# Sequence variants of a minibinder against a DUF4442 protein

The target was the DUF4442 domain-containing protein from Aquisalimonas.

Target sequence: MTTARELQDLLHRQIPLSAAMGLTVQALDGRSLTLRAPLAANHNHAGTMFAGSQHALASLAGWGLLRAWADDNDWSAELVLAHADIRYLRPAPGDLEATATLDDEQRARLQEARETNGAARLELRMDLVADCQVCSRFTGLFAARGTASGD

Starting minibinder sequence: MTLYEQRDVVKAKVNKAGDRIFELGEKKRKGKETDADKAEFARLRAEESPLIKELKAIIMALAAANQ

Modelled complex:
Amino acid sequence: MTTARELQDLLHRQIPLSAAMGLTVQALDGRSLTLRAPLAANHNHAGTMFAGSQHALASLAGWGLLRAWADDNDWSAELVLAHADIRYLRPAPGDLEATATLDDEQRARLQEARETNGAARLELRMDLVADCQVCSRFTGLFAARGTASGD
Amino acid sequence: MTLYEQRDVVKAKVNKAGDRIFELGEKKRKGKETDADKAEFARLRAEESPLIKELKAIIMALAAANQ
């Protein structure tokens, strides 16, 4: 079972921007991942959360959740974000959190892809939260595809 | 009810409030916001905050159980 610290270290090693952004794993279980971005490293010219950092935070929450799932299930899969949409409702005035979650149907699709070494495409929707209020909404189409055996 | 089921219930409530909040935000951007819309937005924000706090508490409990 991947720990929060193991996933955080993996993200920072494999995606150096996540370290530069100061991203931390706040919560991880077999079905969800919460990432946090500090305002201080990610503010814009007006002192609120930079829009690009919000996109990156949500993208990495989705990628990180799928990476942890694949590792926990001993599955060598390529993970890509194929499409993303983000809508900004209000400036984020503080540290921002994104939670990626797998529902029952999405987990069933991942399990079948793993068993067949095939592919799953998952739409992950995340509301990005600062100060217990939703500031933006991200929707991403993530793909997990089994790699060739031993590849 | 398991913690995962509780999370799903609370998440559905947050999503429902969020869907309407984002619809009202679109209406405001188009210059079509009414006084009734402003009142509805304020009510939804007041309902949203405690649901988000509850959802985070469940998420943290699930994470702690995984340690």

All structures and effects on binding described here were predicted by computer, and none was measured.

1. Changing asparagine 15 to aspartate, in the binder's first helix, made predicted binding far stronger. Asn15 had only grazed target Arg125, Asp127 and Arg137, whereas Asp15 formed a salt bridge with Arg125. Binder Phe41 also came to rest against target Leu89. Aspartate is about the size of asparagine, so the benefit probably came from its charge, with attraction to Arg125 outweighing repulsion from nearby Asp127. This mutant became the current lead.

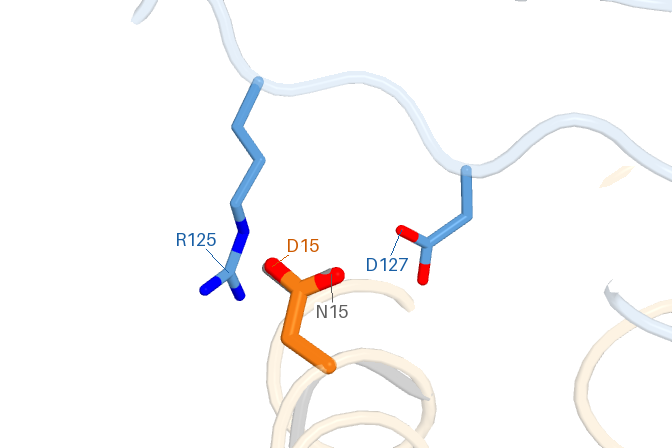
Asparagine 15 to aspartate, with the old side chain in gray, the new one in orange, and target Arg125 and Asp127 in blue. Only one of the repeated predictions is pictured each time, with dashes for its possible hydrogen bonds; the description keeps to bonds found in a majority of the models.

2. In the second helix, changing arginine 45 to glutamate left predicted binding about the same. Arg45 had hydrogen-bonded to the backbone of target Val134 while lying near the similarly charged target Arg90. Glu45 gave up that bond for a salt bridge with Arg90. Among other shifts, binder Glu48 left Val134 and approached target Asp127, and binder Ser49 bonded to the backbone of target Cys132. The favorable and unfavorable changes may have cancelled, and the edit was not kept.

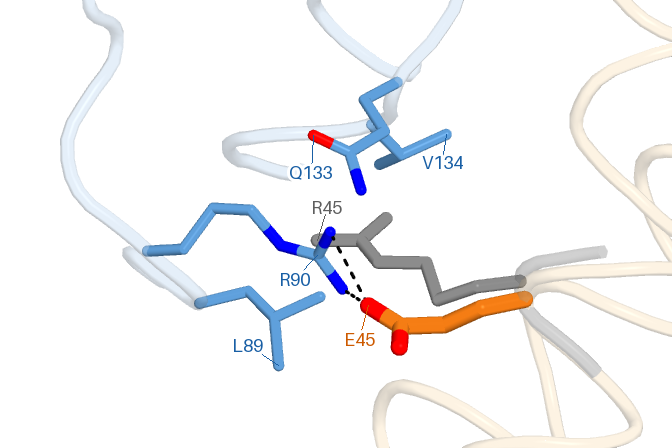
Arginine 45 to glutamate, beside target Leu89, Arg90, Gln133 and Val134.

3. The edit of glycine 18 to asparagine, in the first helix, was predicted to stabilize the complex. Lacking a side chain, Gly18 had scarcely reached target Arg137. Asn18 hydrogen-bonded to target Asp127 and lay against target Val134, which also gained contacts with binder Ile21 and Glu48. A small, neutral amide plausibly filled unused space while offering a hydrogen bond donor to the acidic Asp127. The edit was carried forward with Asp15.

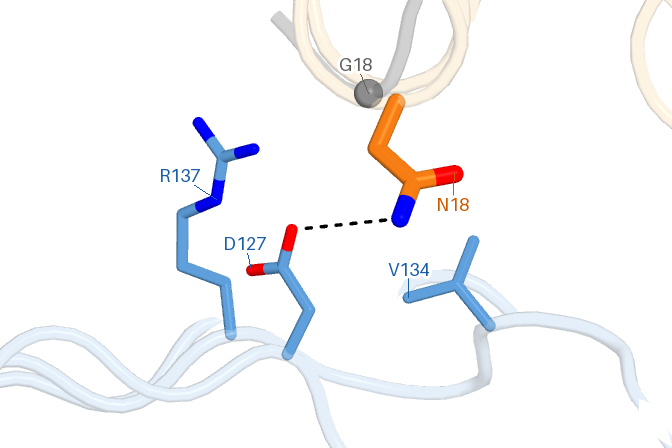
Glycine 18 to asparagine, with target Asp127, Val134 and Arg137.

4. At the same position, asparagine 18 to glutamate gave a large predicted loss against the current lead. Glu18 still touched target Val134, reached target Arg137 and formed a salt bridge with target Arg90, but the hydrogen bond to target Asp127 was gone. Binder Asp15 also lost its bridge to target Arg125, and binder Ile21 parted from target Leu89 and Val134. A charged carboxylate cannot replace the amide as a donor, and the longer side chain may have disturbed its neighbors. Asn18 stayed.

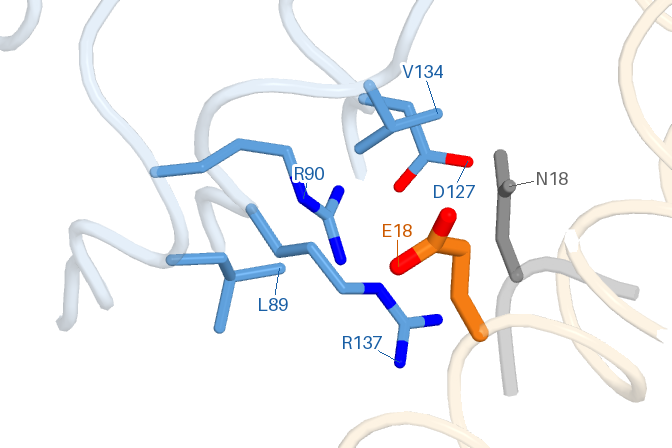
Asparagine 18 to glutamate, among target Leu89, Arg90, Asp127, Val134 and Arg137.

5. With the change of aspartate 19 to glutamine in the first helix, predicted binding was much weaker. Asp19 had formed salt bridges with target Arg125 and Arg137, while the neutral Gln19 made only a hydrogen bond to Arg137. The bridge from binder Asp15 to Arg125 disappeared too, as did the contact of binder Ile21 with target Val134. This suggested that the target's arginines needed a negative charge opposite them, and the current lead kept Asp19.

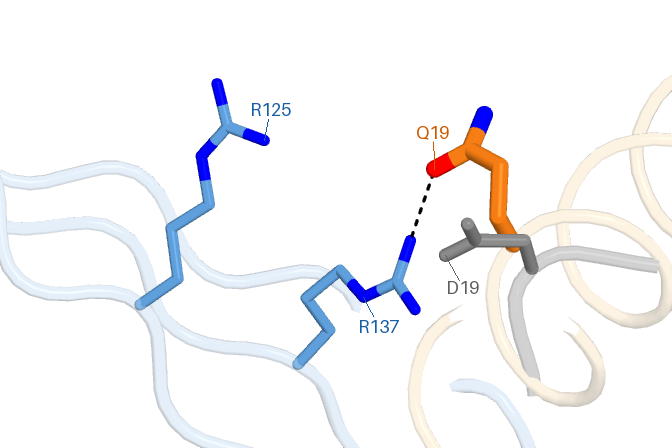
Aspartate 19 to glutamine, facing target Arg125 and Arg137.

6. Changing methionine 60 to phenylalanine, late in the second helix, made no appreciable difference to predicted binding. Met60 had brushed target Gln26 and Ala27, and the aromatic ring lay more fully against them. Meanwhile, binder Lys56 came near the positive charge of target Arg36. The added packing may have been worth little, or that repulsion may have offset it. Met60 was retained.

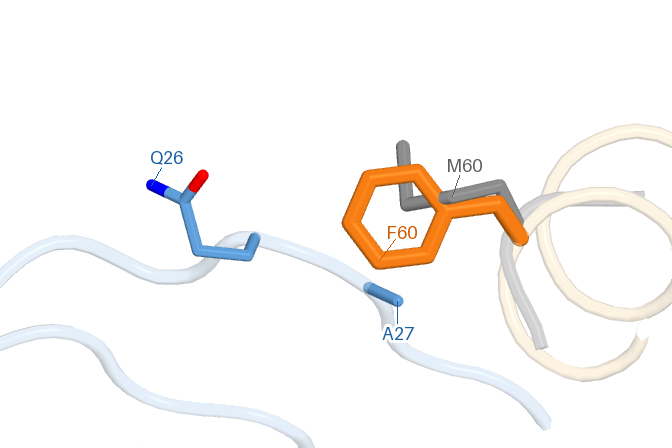
Methionine 60 to phenylalanine, next to target Gln26 and Ala27.

7. Early in the first helix, arginine 7 to tyrosine was predicted to destabilize the complex severely. Arg7 had made only marginal contact with target Arg31, Ser32 and Thr101. The mutant could not be placed reliably on the target, so no contacts could be assigned to Tyr7, and the light contacts of the arginine did not explain so large an effect. The edit was dropped.

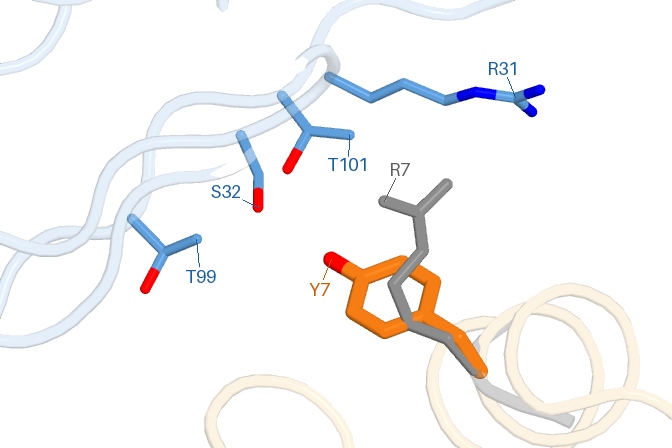
Arginine 7 to tyrosine, with the mutant laid onto the current lead's pose near target Arg31, Ser32, Thr99 and Thr101.

8. Predicted binding was weaker after the first-helix edit of phenylalanine 22 to tyrosine. Phe22 had nestled among target Leu89, Val134, Ser136 and Arg137. Tyr22 kept these neighbors, added target Arg87 and hydrogen-bonded to the backbone of Ser136 and Arg137, so the contacts alone did not account for the loss. One possibility was that taking the hydroxyl group out of water cost more than its new bonds returned. Phe22 remained.

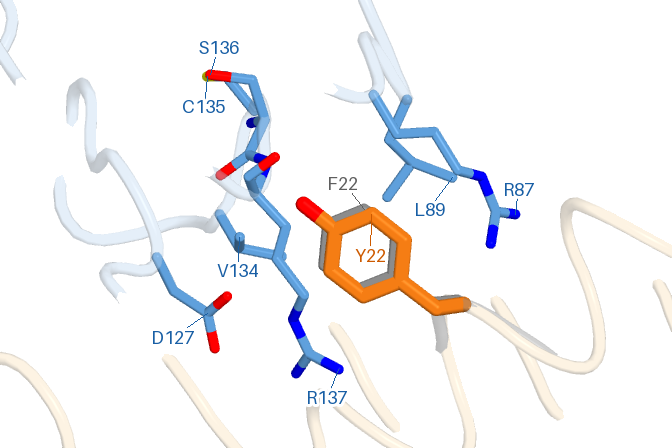
Phenylalanine 22 to tyrosine, amid target residues including Arg87, Leu89, Val134, Ser136 and Arg137.

9. Near the end of the second helix, alanine 63 to histidine was predicted to be roughly neutral. Like the alanine, His63 leaned on target Ala27, and it added a hydrogen bond to the backbone of target Leu28. Binder Arg7 also gained a salt bridge with target Asp29 and a hydrogen bond to target Ser32. Polar contacts compete with water, which may be why these added so little. The current lead was unchanged.

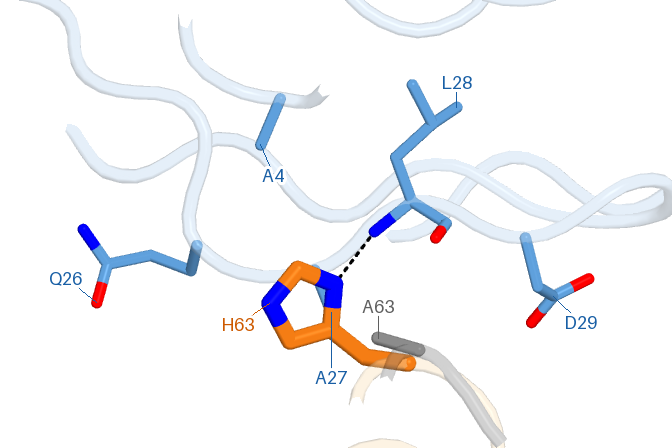
Alanine 63 to histidine, near target Ala4, Gln26, Ala27, Leu28 and Asp29.

10. The edit of asparagine 66 to arginine, in the binder's terminal loop, brought neither a clear predicted gain nor a loss. Asn66 had rested against target Asp29. The longer Arg66 also reached target Met1 and Leu28, bonded to the backbone of target Thr2 and Asp29, and formed a salt bridge with target Asp72, while binder Ile21 lost touch with target Val134. The cost of ordering a flexible side chain at the end of the binder may have absorbed any benefit. The edit was set aside.

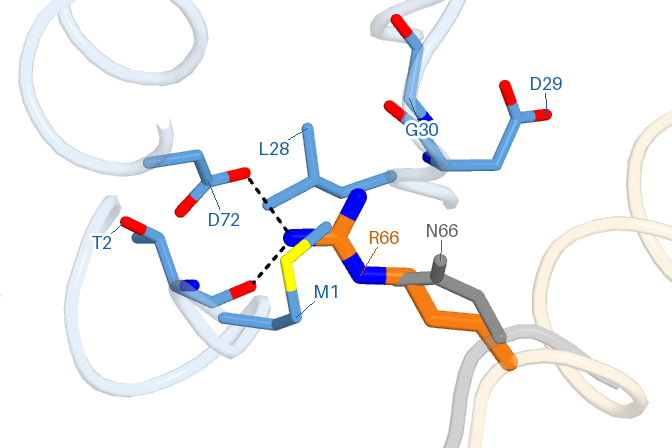
Asparagine 66 to arginine, with target Met1, Thr2, Leu28, Asp29, Gly30 and Asp72.

11. Changing aspartate 19 to glutamate, in the first helix, produced a predicted loss. Glu19 preserved the salt bridges with target Arg125 and Arg137, so no missing partner explained the result. Its extra methylene group may have made their geometry less favorable. Together with the larger loss for glutamine, this implied that both charge and length mattered here, and Asp19 was kept.

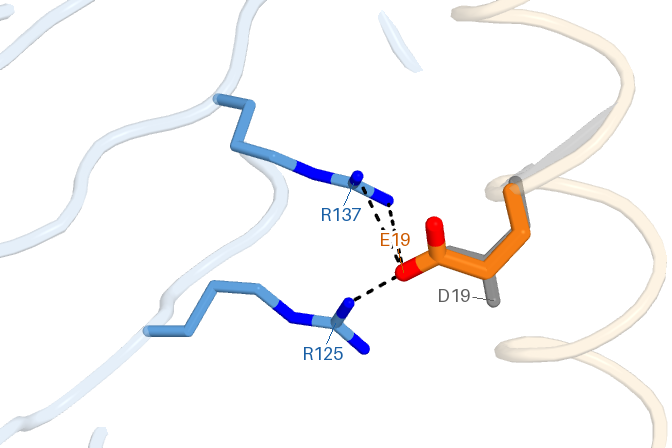
Aspartate 19 to glutamate, opposite target Arg125 and Arg137.

12. In the second helix, alanine 63 to methionine made predicted binding far weaker. Met63 touched target Ala27 just as the alanine had, but binder Asn66 lost contact with target Asp29, and binder Arg7 moved near the positive target Arg31. Since histidine had been tolerated, bulk alone was an unlikely cause. Methionine may have shifted this end of the binder without supplying a compensating hydrogen bond, though the contacts left the size of the loss unexplained. Ala63 stayed.

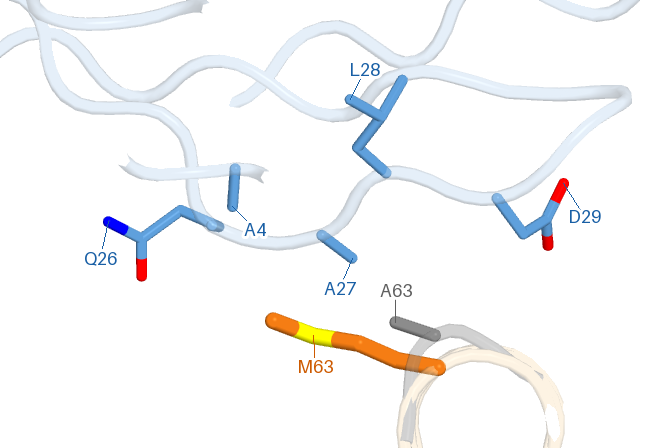
Alanine 63 to methionine, beside target Ala4, Gln26, Ala27, Leu28 and Asp29.

13. The first-helix edit of phenylalanine 22 to valine was predicted to destabilize the complex greatly. The ring had spanned target Leu89, Val134, Ser136 and Arg137, but the short, branched Val22 reached only Leu89. Binder Ile21 and Phe41 lost their own contacts with Leu89 as well. The phenyl ring therefore seemed to support a hydrophobic cluster that valine was too small to maintain. The mutant was discarded.

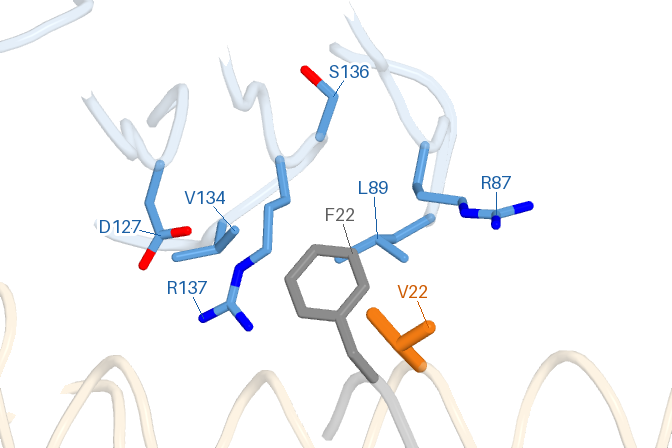
Phenylalanine 22 to valine, among target Arg87, Leu89, Asp127, Val134, Ser136 and Arg137.

14. Changing glutamate 48 to serine, in the second helix, produced a predicted gain. Glu48 had lain against target Gln133 and Val134 and hydrogen-bonded to the Val134 backbone. Ser48 made no lasting contact with the target, but its neighbor Ser49 gained a hydrogen bond to the backbone of target Cys132. Removing a long, charged side chain may have eased the fit of the helix or avoided partly burying a carboxylate. This mutant became the current lead, with Asp15, Asn18 and Ser48.

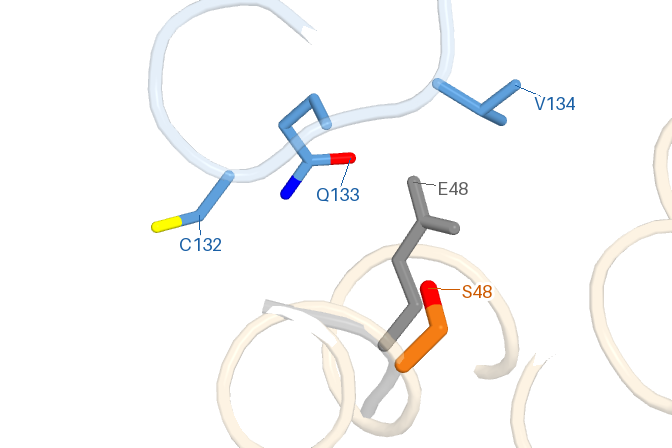
Glutamate 48 to serine, alongside target Cys132, Gln133 and Val134.

15. With Ser48 now in place, arginine 45 to glutamate again left predicted binding essentially unchanged. In the current lead, Arg45 touched target Arg90 despite their like charges and hydrogen-bonded to target Gln133 and the backbone of target Val134. Glu45 exchanged this network for a salt bridge with Arg90, and binder Ile21 slipped off Val134. The two arrangements appeared to be of similar value, and Arg45 was retained.

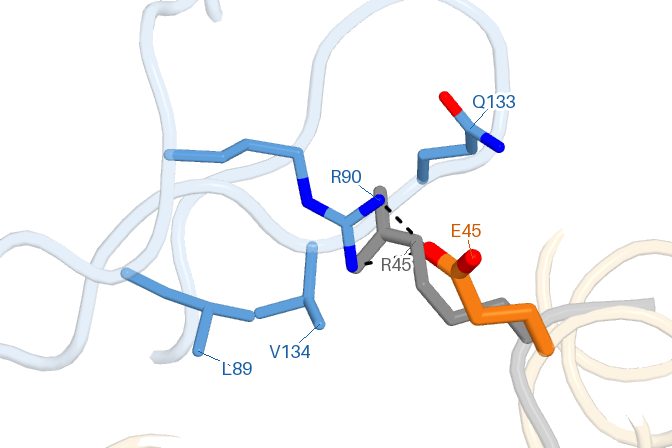
Arginine 45 to glutamate, shown with target Leu89, Arg90, Gln133 and Val134.

16. The second-helix edit of lysine 56 to arginine had little effect on the predicted stability of the complex. Both side chains lay against target Glu97 and formed a salt bridge with it. Arg56 added a hydrogen bond to target Gln26, and binder Met60 settled onto target Gln26 and Ala27, but the new guanidinium group sat near target Arg36. That repulsion may have balanced the additions. The edit was not carried forward.

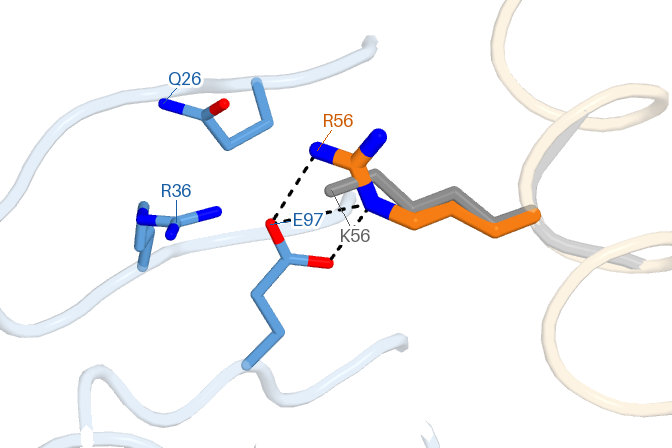
Lysine 56 to arginine, with target Gln26, Arg36 and Glu97.

17. After the change of serine 49 to isoleucine in the second helix, predicted binding was about level with that of the current lead. The serine hydroxyl's hydrogen bond to the backbone of target Cys132 gave way to contact between Ile49 and target Gln133. Packing apparently made up for the lost bond, which suggested that the bond itself was not essential. Ser49 remained.

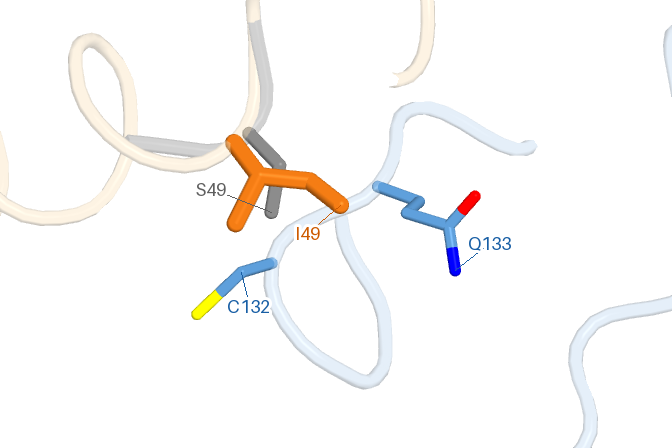
Serine 49 to isoleucine, next to target Cys132 and Gln133.

The best design overall was mutant 14, which combined asparagine 15 to aspartate, glycine 18 to asparagine and glutamate 48 to serine. Its predicted binding was far stronger than that of the starting design, and its interface was modelled with confidence.

Final sequence: MTLYEQRDVVKAKVDKANDRIFELGEKKRKGKETDADKAEFARLRAESSPLIKELKAIIMALAAANQ

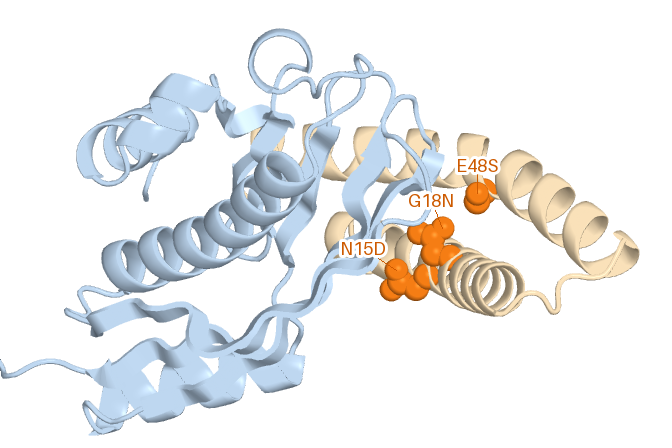
The whole final complex, with the target in pale blue, the binder in pale orange and the side chains that differ from the start as orange spheres.

Against this target, the predictions favored short acidic side chains on the binder's first helix, facing target Arg125 and Arg137. Aspartate was preferred at position 19 over glutamate and glutamine. It was also preferred over asparagine at position 15, although that salt bridge did not persist in the final model. Position 18 favored a small neutral donor for target Asp127. Position 22 favored phenylalanine, which joined binder Ile21 and Phe41 over the hydrophobic patch of target Leu89 and Val134.

On the second helix, the predictions favored the small serine over glutamate at position 48. Binder Ile52, which was never varied, covered target Val129 and Cys132, and either lysine or arginine at position 56 paired with target Glu97. New contacts from binder positions 45, 49, 60 and 66 brought no clear predicted gain. The changes to avoid, by these predictions, were neutralizing or lengthening Asp19, shrinking Phe22 or giving it a hydroxyl, and placing glutamate at position 18, tyrosine at 7 or methionine at 63.